The target is a DUF3227 domain-containing protein from a Candidatus Bathyarchaeota archaeon.

Target sequence: MTETEKLFNNILIEAIDEGLLILSESGREVVYSHLHNYYGLKKEDIPKNLATFLNCIRKIFGSGAFVIEKAIIKTLYKKLD

Starting antibody Fv, with heavy (H:) and light (L:) chains each numbered sequentially: VH: QVQLVQSGAEVKKPGSSVKVSCKASGGSISDDAISWVRQAPGQGLEWMGWIFINSGFANYAQKFQGRVIITADESSNTAYMELNSLKSEDTAVYYCAKIKFEDDEGDLDGYTAYIDIWGQGTMVTVSS VL: DIVLTQTPLSLPVSLGDQASISCRSSQSLQNSSGINNLHWYLQKPGQSPKLLIYKASERFSGVPDRFSGSGSGTDFTLKISRVEAEDLGVYFCSQLTDLRPVTFGAGTKLELK

The predicted pose of the binder on its target:
């Protein structure tokens, strides 16, 4: 993995972590717990398993999932700016 | 159109628990969030918490944390709210309400959320 | 939590009067695309609340055009051009932002003089 890929993955994890705060801190922790318990994924593994993470979000939030996805993308865009 | 039908009125003693049901008809709510809101006599609306039906993911108002349990049964299209350790000030009408999410596609900030459908309410009276 | 402050808390009217109800938010409810996430509900006596106006100014299906909503950011207004008997009840403003707690104004009781 290149240094550029490592940097991007860290920025993506930060964007997910901050974007999930729209749920409050406790809500964010429940999402990470669901990801771990039902998908076997830790936060640090999300960049290599992004499709699984997005599927988890969509399963949890249904018709509201796009709100979380948009918050993450918006945060990511700010960090890459 | 989806309708939310709640269980009947209940009279409870202090210290007991109540569990109110909210069944959807006319469509599935499995992809939706259900909010619980109460209204004491002559008073305003107080949010208690919400649940996403499909996953059972629930979040609670701080005031009710530790006393309220919100659950769902996706297969019966039903949400539940259980309030424990009842006190006289818990006398209220309890509503379930469906949250509608609207996406303004192509815009990262373009969305809205609101309650579009309310249940008929369930009166819970707590008296000694 | 976002605090919504309604004024007045009681609004006595005669049928046919124009009525105006204010809702002020402790922080802006306007997102960067210009959508104002402030909604109005009417609770008629003995009934559950019903959606009246959403996104500050959009009438919900079946709501008469004598109801109008306006405002942006932190200050919002609901107007009724000619009050009818079926309009009596309690009006609530509400917001749900970022999947955080839903908050409501204290309500405005529209009642006959």
């Amino acid at each position: 993995m290149t240094e550029t890929e490592k940097l991007f993955n860290n920025i993506l994890i930060e964007a997910i972590d901050e974007g999930l705060l729209i749920l409050s801190e406790s809500g964010r922790e429940v999402v990470y717990s669901h990801l771990h318990n039902y998908y076997g994924l830790k936060k640090e593994d999300i960049p290599k398993n992004l499709a699984t993470f997005l599927n988890c979000i969509r399963k949890i939030f249904g018709s509201g999932a796009f709100v979380i996805e948009k918050a993450i993308i918006k945060t990511l865009y700010k960090k890459l700016d | 159109q989806v309708q939310l039908v709640q269980s009947g009125a209940e009279v409870k003693k202090p210290g007991s628990s109540v569990k109110v049901s909210c069944k959807a008809s006319g469509g599935s709510i499995s992809d939706d969030a259900i909010s619980w809101v109460r209204q004491a006599p002559g008073q305003g609306l107080e949010w208690m918490g919400w649940i996403f039906i499909n996953s059972g993911f629930a979040n609670y108002a701080q005031k009710f944390q530790g006393r309220v349990i919100i659950t769902a049964d996706e297969s019966s299209n039903t949400a539940y709210m259980e309030l424990n350790s009842l006190k006289s000030e818990d006398t209220a009408v309890y509503y379930c309400a469906k949250i509608k999410f609207e996406d303004d596609e192509g815009d990262l900030d373009g969305y809205t959320a609101y309650i579009d459908i309310w249940g008929q309410g369930t009166m819970v009276t707590v008296s000694s | 939590d976002i605090v919504l402050t309604q004024t007045p808390l009681s609004l006595p009217v005669s049928l046919g009067d124009q009525a105006s109800i204010s809702c002020r938010s402790s922080q802006s409810l306007q997102n960067s695309s210009g959508i104002n996430n402030l909604h109005w509900y009417l609770q008629k006596p003995g009934q559950s609340p019903k959606l009246l106006i959403y996104k500050a100014s959009e009438r919900f299906s079946g709501v008469p055009d004598r109801f109008s909503g306006s405002g942006s950011g932190t200050d919002f207004t609901l107007k009724i051009s000619r009050v009818e008997a079926e309009d009596l009840g309690v009006y609530f403003c509400s917001q749900l932002t970022d999947l955080r707690p839903v908050t409501f104004g204290a309500g405005t009781k529209l009642e006959l003089k």

All structures here are computed rather than measured, as is every judgment that a swap strengthens, weakens or preserves binding.

In trial 1, if H:I53->P + H:E102->D + H:L108->D is applied, binding is predicted to fall below that of the parent, the best design so far. H:L108, in CDR-H3, rests against target I73 and K74, whereas aspartate only grazes that helix. A short, charged side chain probably covers this greasy patch poorly. H:D31 also loses its packing on target G62 and S63 and a hydrogen bond to the S63 backbone.

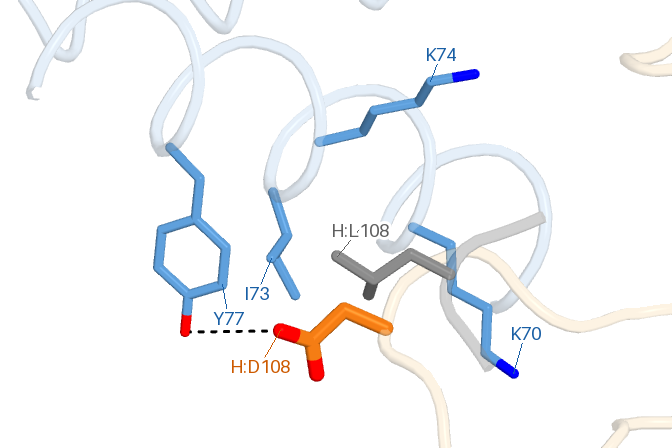
H:L108->D near target K70, I73, K74 and Y77, with the old side chain gray, the new one orange and the target blue. Throughout, dashed lines are the polar contacts of just the one model drawn; the text goes by what most predictions agree on, which may be fewer bonds.

In trial 2, carrying H:I115->F + L:D98->G, the binder is predicted to bind better and becomes the parent. L:D98, in CDR-L3, lies against target I22, while glycine merely brushes V67. Removing a charge from nonpolar surroundings may help. Position H:115 makes no lasting target contact, but an indirect contribution remains possible.

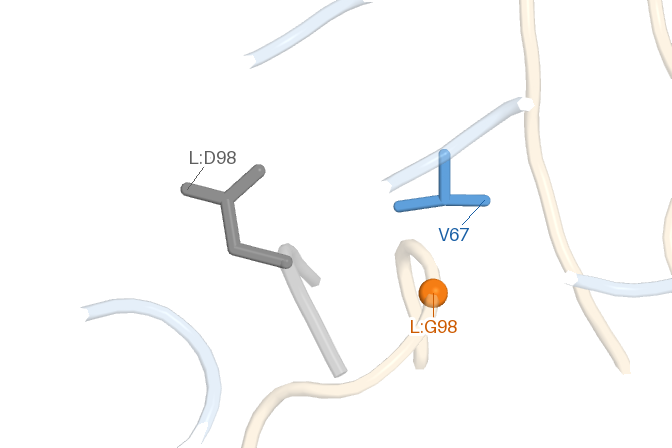
L:D98->G near target V67, with the old binder overlaid on the new pose.

In trial 3, H:L108->F + H:G110->L yields a binder expected to grip less firmly than the parent. Phenylalanine covers the same target residues as leucine: I73, K74 and Y77. A backbone hydrogen bond to target K70 appears at H:L110 but disappears at H:D104, so the extra bulk may disturb the loop.

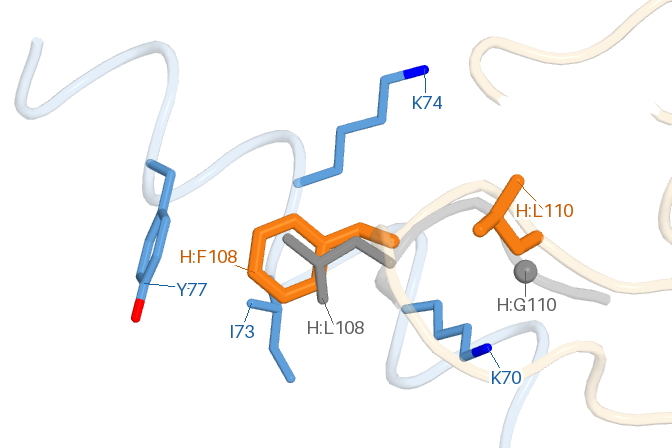
H:L108->F + H:G110->L beside target K70, I73, K74 and Y77.

In trial 4, the prediction is that H:D104->N + H:D109->L + H:Y111->F + L:L99->V would make binding much weaker. Leucine cannot keep the salt bridge from H:D109 to target K74, and H:104 loses its backbone bond to K70. L:L99 reaches target L23, F61 and I68, but the shorter valine meets only I22. Both charge pairing and hydrophobic reach suffer, and either could matter.

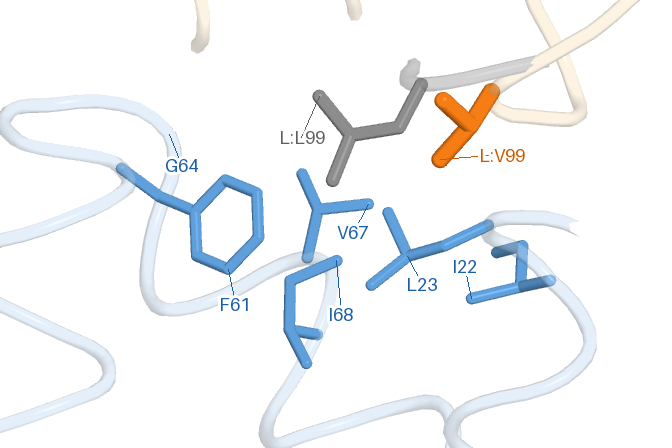
L:L99->V among target I22, L23, F61 and I68.

In trial 5, computed affinity after H:S28->T + H:E105->D + H:F115->I + L:E58->T is reduced. Only H:E105 touches the target, faintly at K70, so contacts explain little. Reversing the earlier H:115 swap fits a supporting role for phenylalanine without proving one.

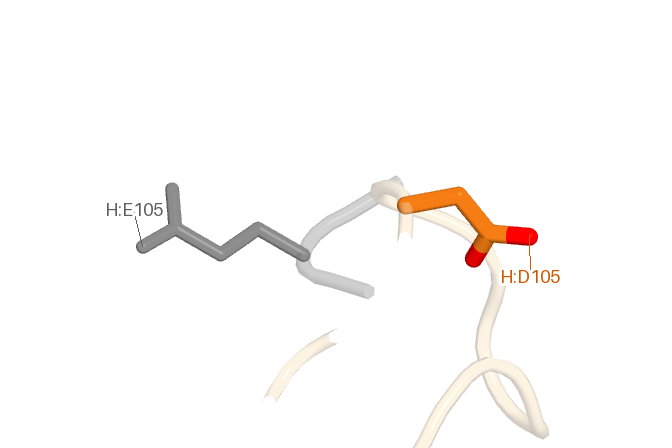
H:E105->D, with the old binder overlaid on the new pose and no target residue close enough to draw.

In trial 6, if H:F57->Y + H:F101->L + L:R100->N is applied, predicted binding drops sharply. The H:F101 ring spans target S63, G64 and F66, but leucine retains only F66. A flat ring plausibly suits the backbone left exposed by a glycine. Tyrosine at H:57 gives up target G27, and L:L99 slips off F61 and I68.

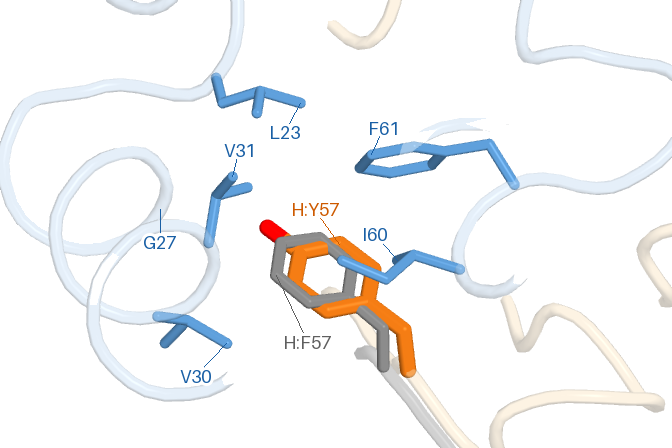
H:F57->Y near target G27, V30, I60 and F61.

In trial 7, carrying H:D32->V + H:F52->K + H:F101->Y + H:D103->L, the binder is predicted to bind far worse, and the complex cannot be modelled reliably. In the parent, H:F52 meets target F61, while H:D103 lies on F66 and pairs with K70. The swaps put a charge in place of an aromatic contact and remove a salt bridge partner, both likely costs.

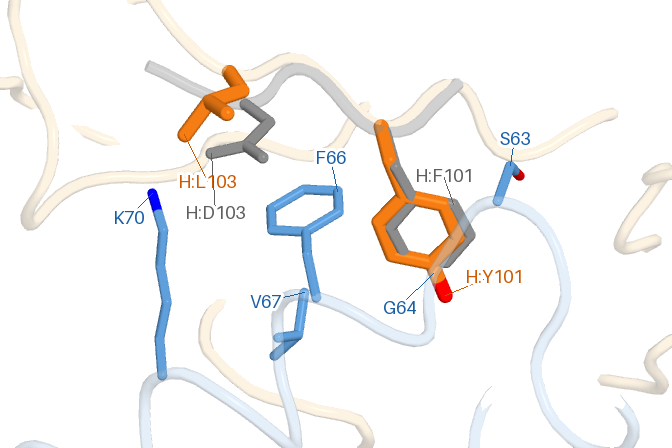
H:F101->Y + H:D103->L overlaid on the parent's pose, near target S63, G64, F66 and K70.

In trial 8, H:D31->Q + H:N59->V + H:D104->E yields a binder expected to grip about as firmly, so the parent stays. H:31 loses its packing on target G62 and S63, yet its backbone still bonds to S63, as that of H:104 does to K70. Bonds made by the main chain can survive a change of side chain, which may explain the tolerance.

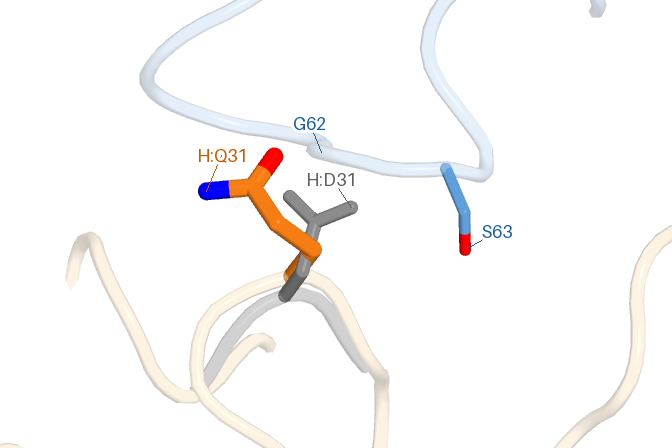
H:D31->Q beside target G62 and S63.

In trial 9, H:D31->N + H:E102->Y + H:G110->Y would, by prediction, make binding weaker. Asparagine keeps the backbone bonds to target S63 but packs only on G62. The tyrosines just skim target F66 and K70, like the residues they replace, so their size buys no new interface.

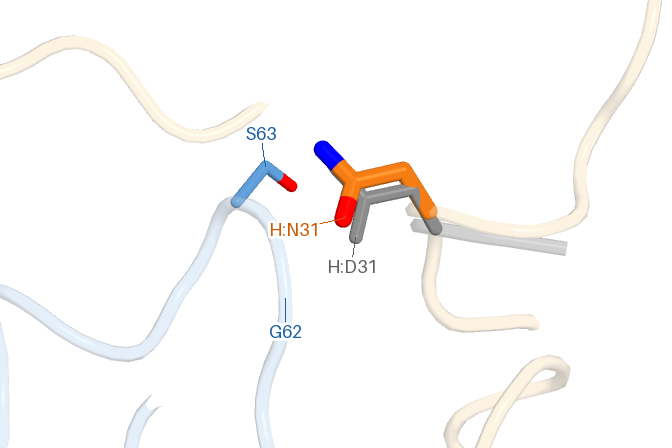
H:D31->N beside target G62 and S63.

In trial 10, predicted affinity after H:D31->S + H:F57->W + H:E102->R + H:D104->Y is essentially unchanged, and the parent stays. Tryptophan trades target I60 for L23 while keeping G27, V30 and F61, suggesting room for different hydrophobic shapes. Serine preserves the backbone bonds to S63. H:104 loses its bond to K70, which therefore seems dispensable.

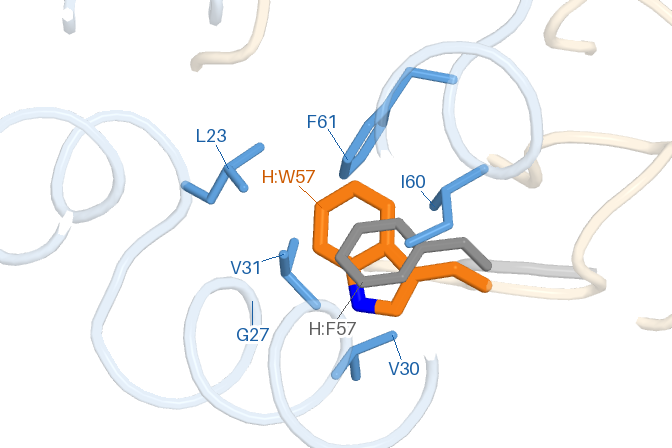
H:F57->W among target L23, G27, V30, I60 and F61.

In trial 11, if H:N54->R + H:F101->V + H:D107->V is applied, binding is predicted to fall steeply, with no trustworthy pose. The parent's H:N54 bonds to the backbone of target K59, and the H:D107 backbone bonds to K70. Valine is probably too small to replace the H:F101 ring, though the swaps cannot be separated.

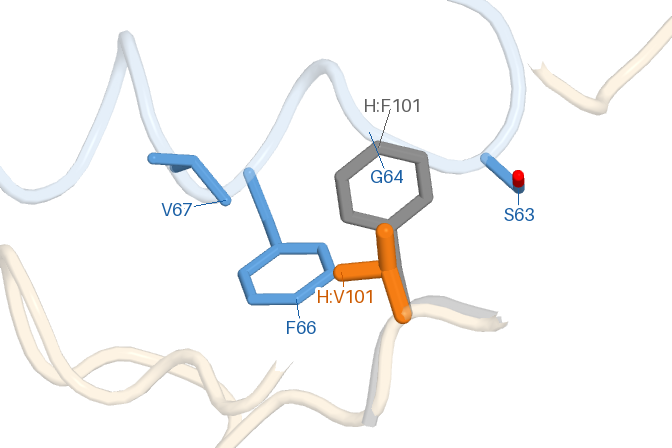
H:F101->V overlaid on the parent's pose, near target S63, G64, F66 and V67.

In trial 12, carrying H:F52->L + L:G98->F, the binder fares far worse in predicted binding, and its placement is uncertain. Leucine removes the aromatic partner of target F61, while phenylalanine may crowd the spot where glycine approaches V67.

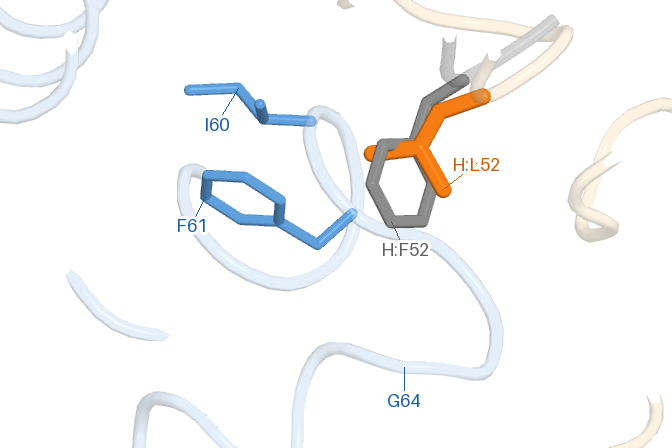
H:F52->L near target I60, F61 and G64.

In trial 13, H:D103->P + H:L108->R + H:G110->A + H:Y111->H yields a binder expected to grip far less firmly, again without a dependable pose. Proline removes the charge that pairs with target K70, and arginine brings positive charge toward K74. Histidine offers less nonpolar surface than H:Y111 presents to F66 and V67. Any of these could contribute.

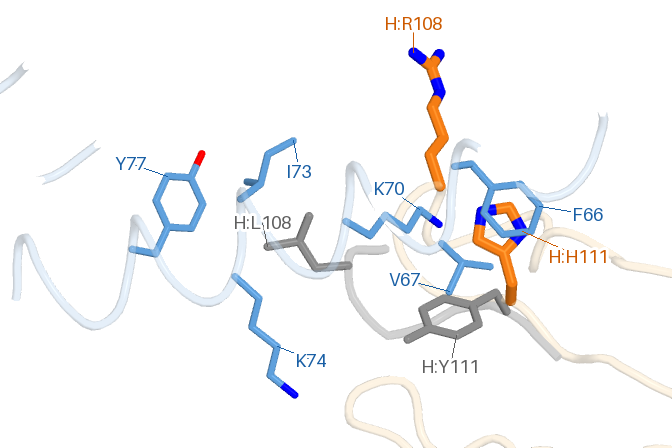
H:L108->R + H:Y111->H overlaid on the parent's pose, near target F66, V67, K70 and K74.

In trial 14, the model indicates that H:D32->L + H:D107->S + L:G98->V would make binding much weaker. Serine keeps the backbone bond to target K70, and the other swaps alter only faint contacts. Elsewhere, H:D31 loses its backbone bonds to S63 and H:N54 its bond to K59, suggesting that CDR-H1 and CDR-H2 have shifted.

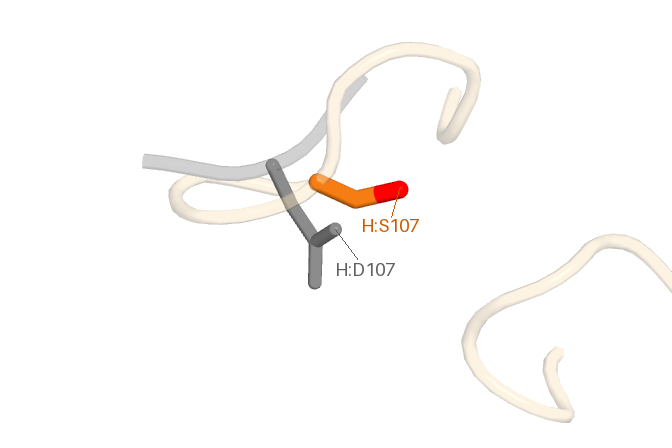
H:D107->S, with no target residue close enough to draw.

In trial 15, computed affinity after H:D31->Q + H:L108->Q is about the same, and neither swap is kept. H:Q31 retains the backbone bonds to target S63. H:Q108 releases I73 but still lies along K74 and Y77, while H:D107 picks up I73. A long, neutral side chain evidently can serve here.

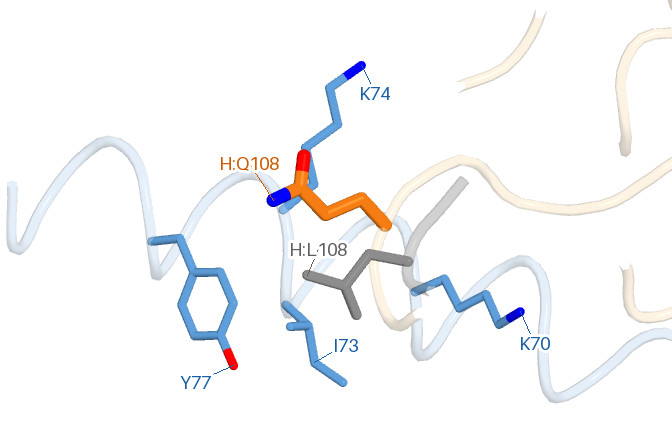
H:L108->Q beside target K70, I73, K74 and Y77.

In trial 16, if H:F57->L + L:T97->I + L:R100->K is applied, predicted binding goes up, giving a new parent. Leucine leaves target G27 and adds V31 and H34, keeping V30, I60 and F61; its branched shape may fit these helices well. L:R100 only grazes target I22, whereas lysine packs against it, and both L:K100 and L:L99 bond to it backbone to backbone. L:I97 brushes I22, and H:N59 gains a hydrogen bond to S26. The swaps share the credit.

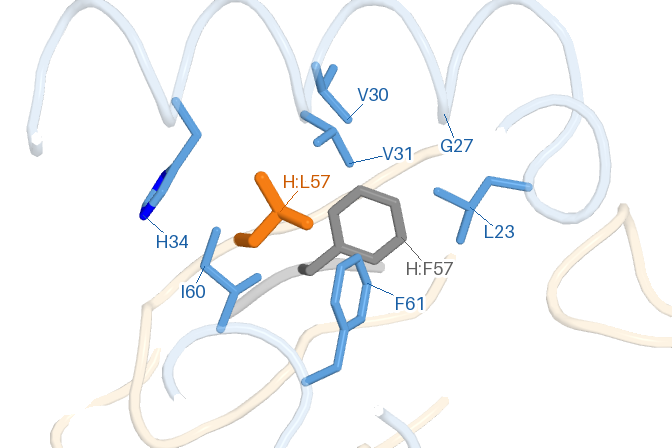
H:F57->L among target V30, V31, H34, I60 and F61.

In trial 17, carrying H:D31->N + H:Y114->W + L:N37->Y, the binder is predicted to bind worse than this parent. Asparagine keeps the backbone bonds to target S63 but loses the side-chain bond and packing there. Neither new ring engages the target, and L:L99 loses its bond to I22, perhaps through an indirect shift.

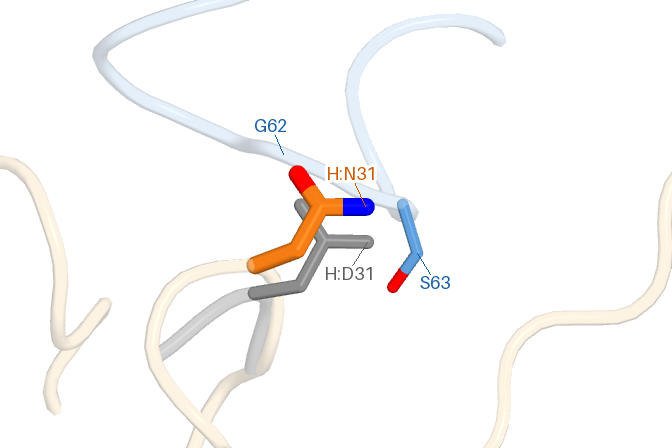
H:D31->N next to target G62 and S63.

In trial 18, H:D31->N + H:K100->R + H:T112->V + L:L96->M yields a binder expected to grip more firmly, and it is kept. H:N31 behaves as in the previous trial, so it is unlikely to explain the gain alone. The other swaps make no stable target contact and may instead shape the loops: H:D104 regains its backbone bond to target K70, and H:Y111 now packs against that lysine.

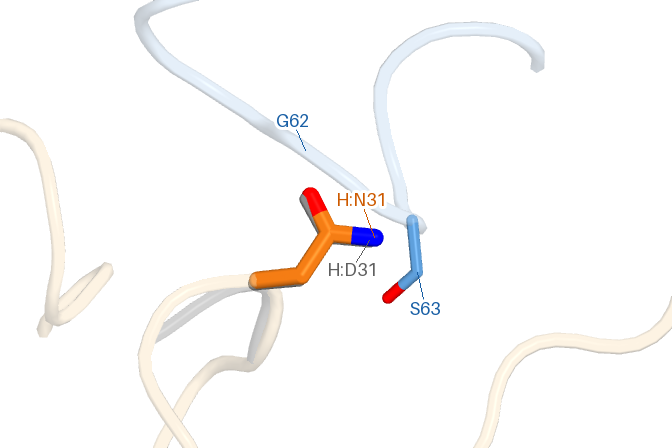
H:D31->N alongside target G62 and S63.

This last design is the best overall. It combines the swaps of trials 2, 16 and 18, has a confidently modelled interface, and is predicted to bind far better than the start.

Final sequences: VH: QVQLVQSGAEVKKPGSSVKVSCKASGGSISNDAISWVRQAPGQGLEWMGWIFINSGLANYAQKFQGRVIITADESSNTAYMELNSLKSEDTAVYYCAKIRFEDDEGDLDGYVAYFDIWGQGTMVTVSS VL: DIVLTQTPLSLPVSLGDQASISCRSSQSLQNSSGINNLHWYLQKPGQSPKLLIYKASERFSGVPDRFSGSGSGTDFTLKISRVEAEDLGVYFCSQMIGLKPVTFGAGTKLELK

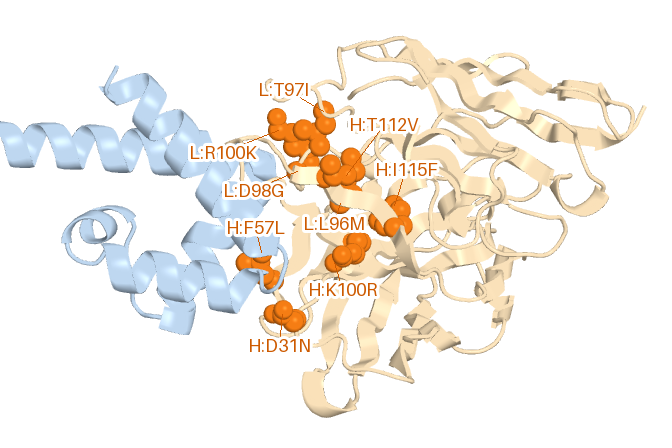
The final complex, with the target pale blue, the binder pale orange and side chains that differ from the start as orange spheres.

For this target, the predictions favor hydrophobic coverage around F61, F66 and V67. That means phenylalanine at H:52 and H:101, an aromatic such as tyrosine at H:111, and leucine at H:57 and L:99. They also favor aspartates at H:103 and H:109 to pair with target K70 and K74, and a long, uncharged side chain at H:108. Hydrogen bonds secure the edges, from H:N54 to target K59, H:N59 to S26, H:31 to S63, and L:99 and L:100 to I22. H:31 accepts several polar side chains, probably because its backbone does the bonding.

The predictions argue against replacing H:F52 or H:F101, removing the salt bridges, placing charge at H:108, or enlarging the glycines at H:110 and L:98. Because every trial combines swaps, each of these preferences is an inference from changes made together.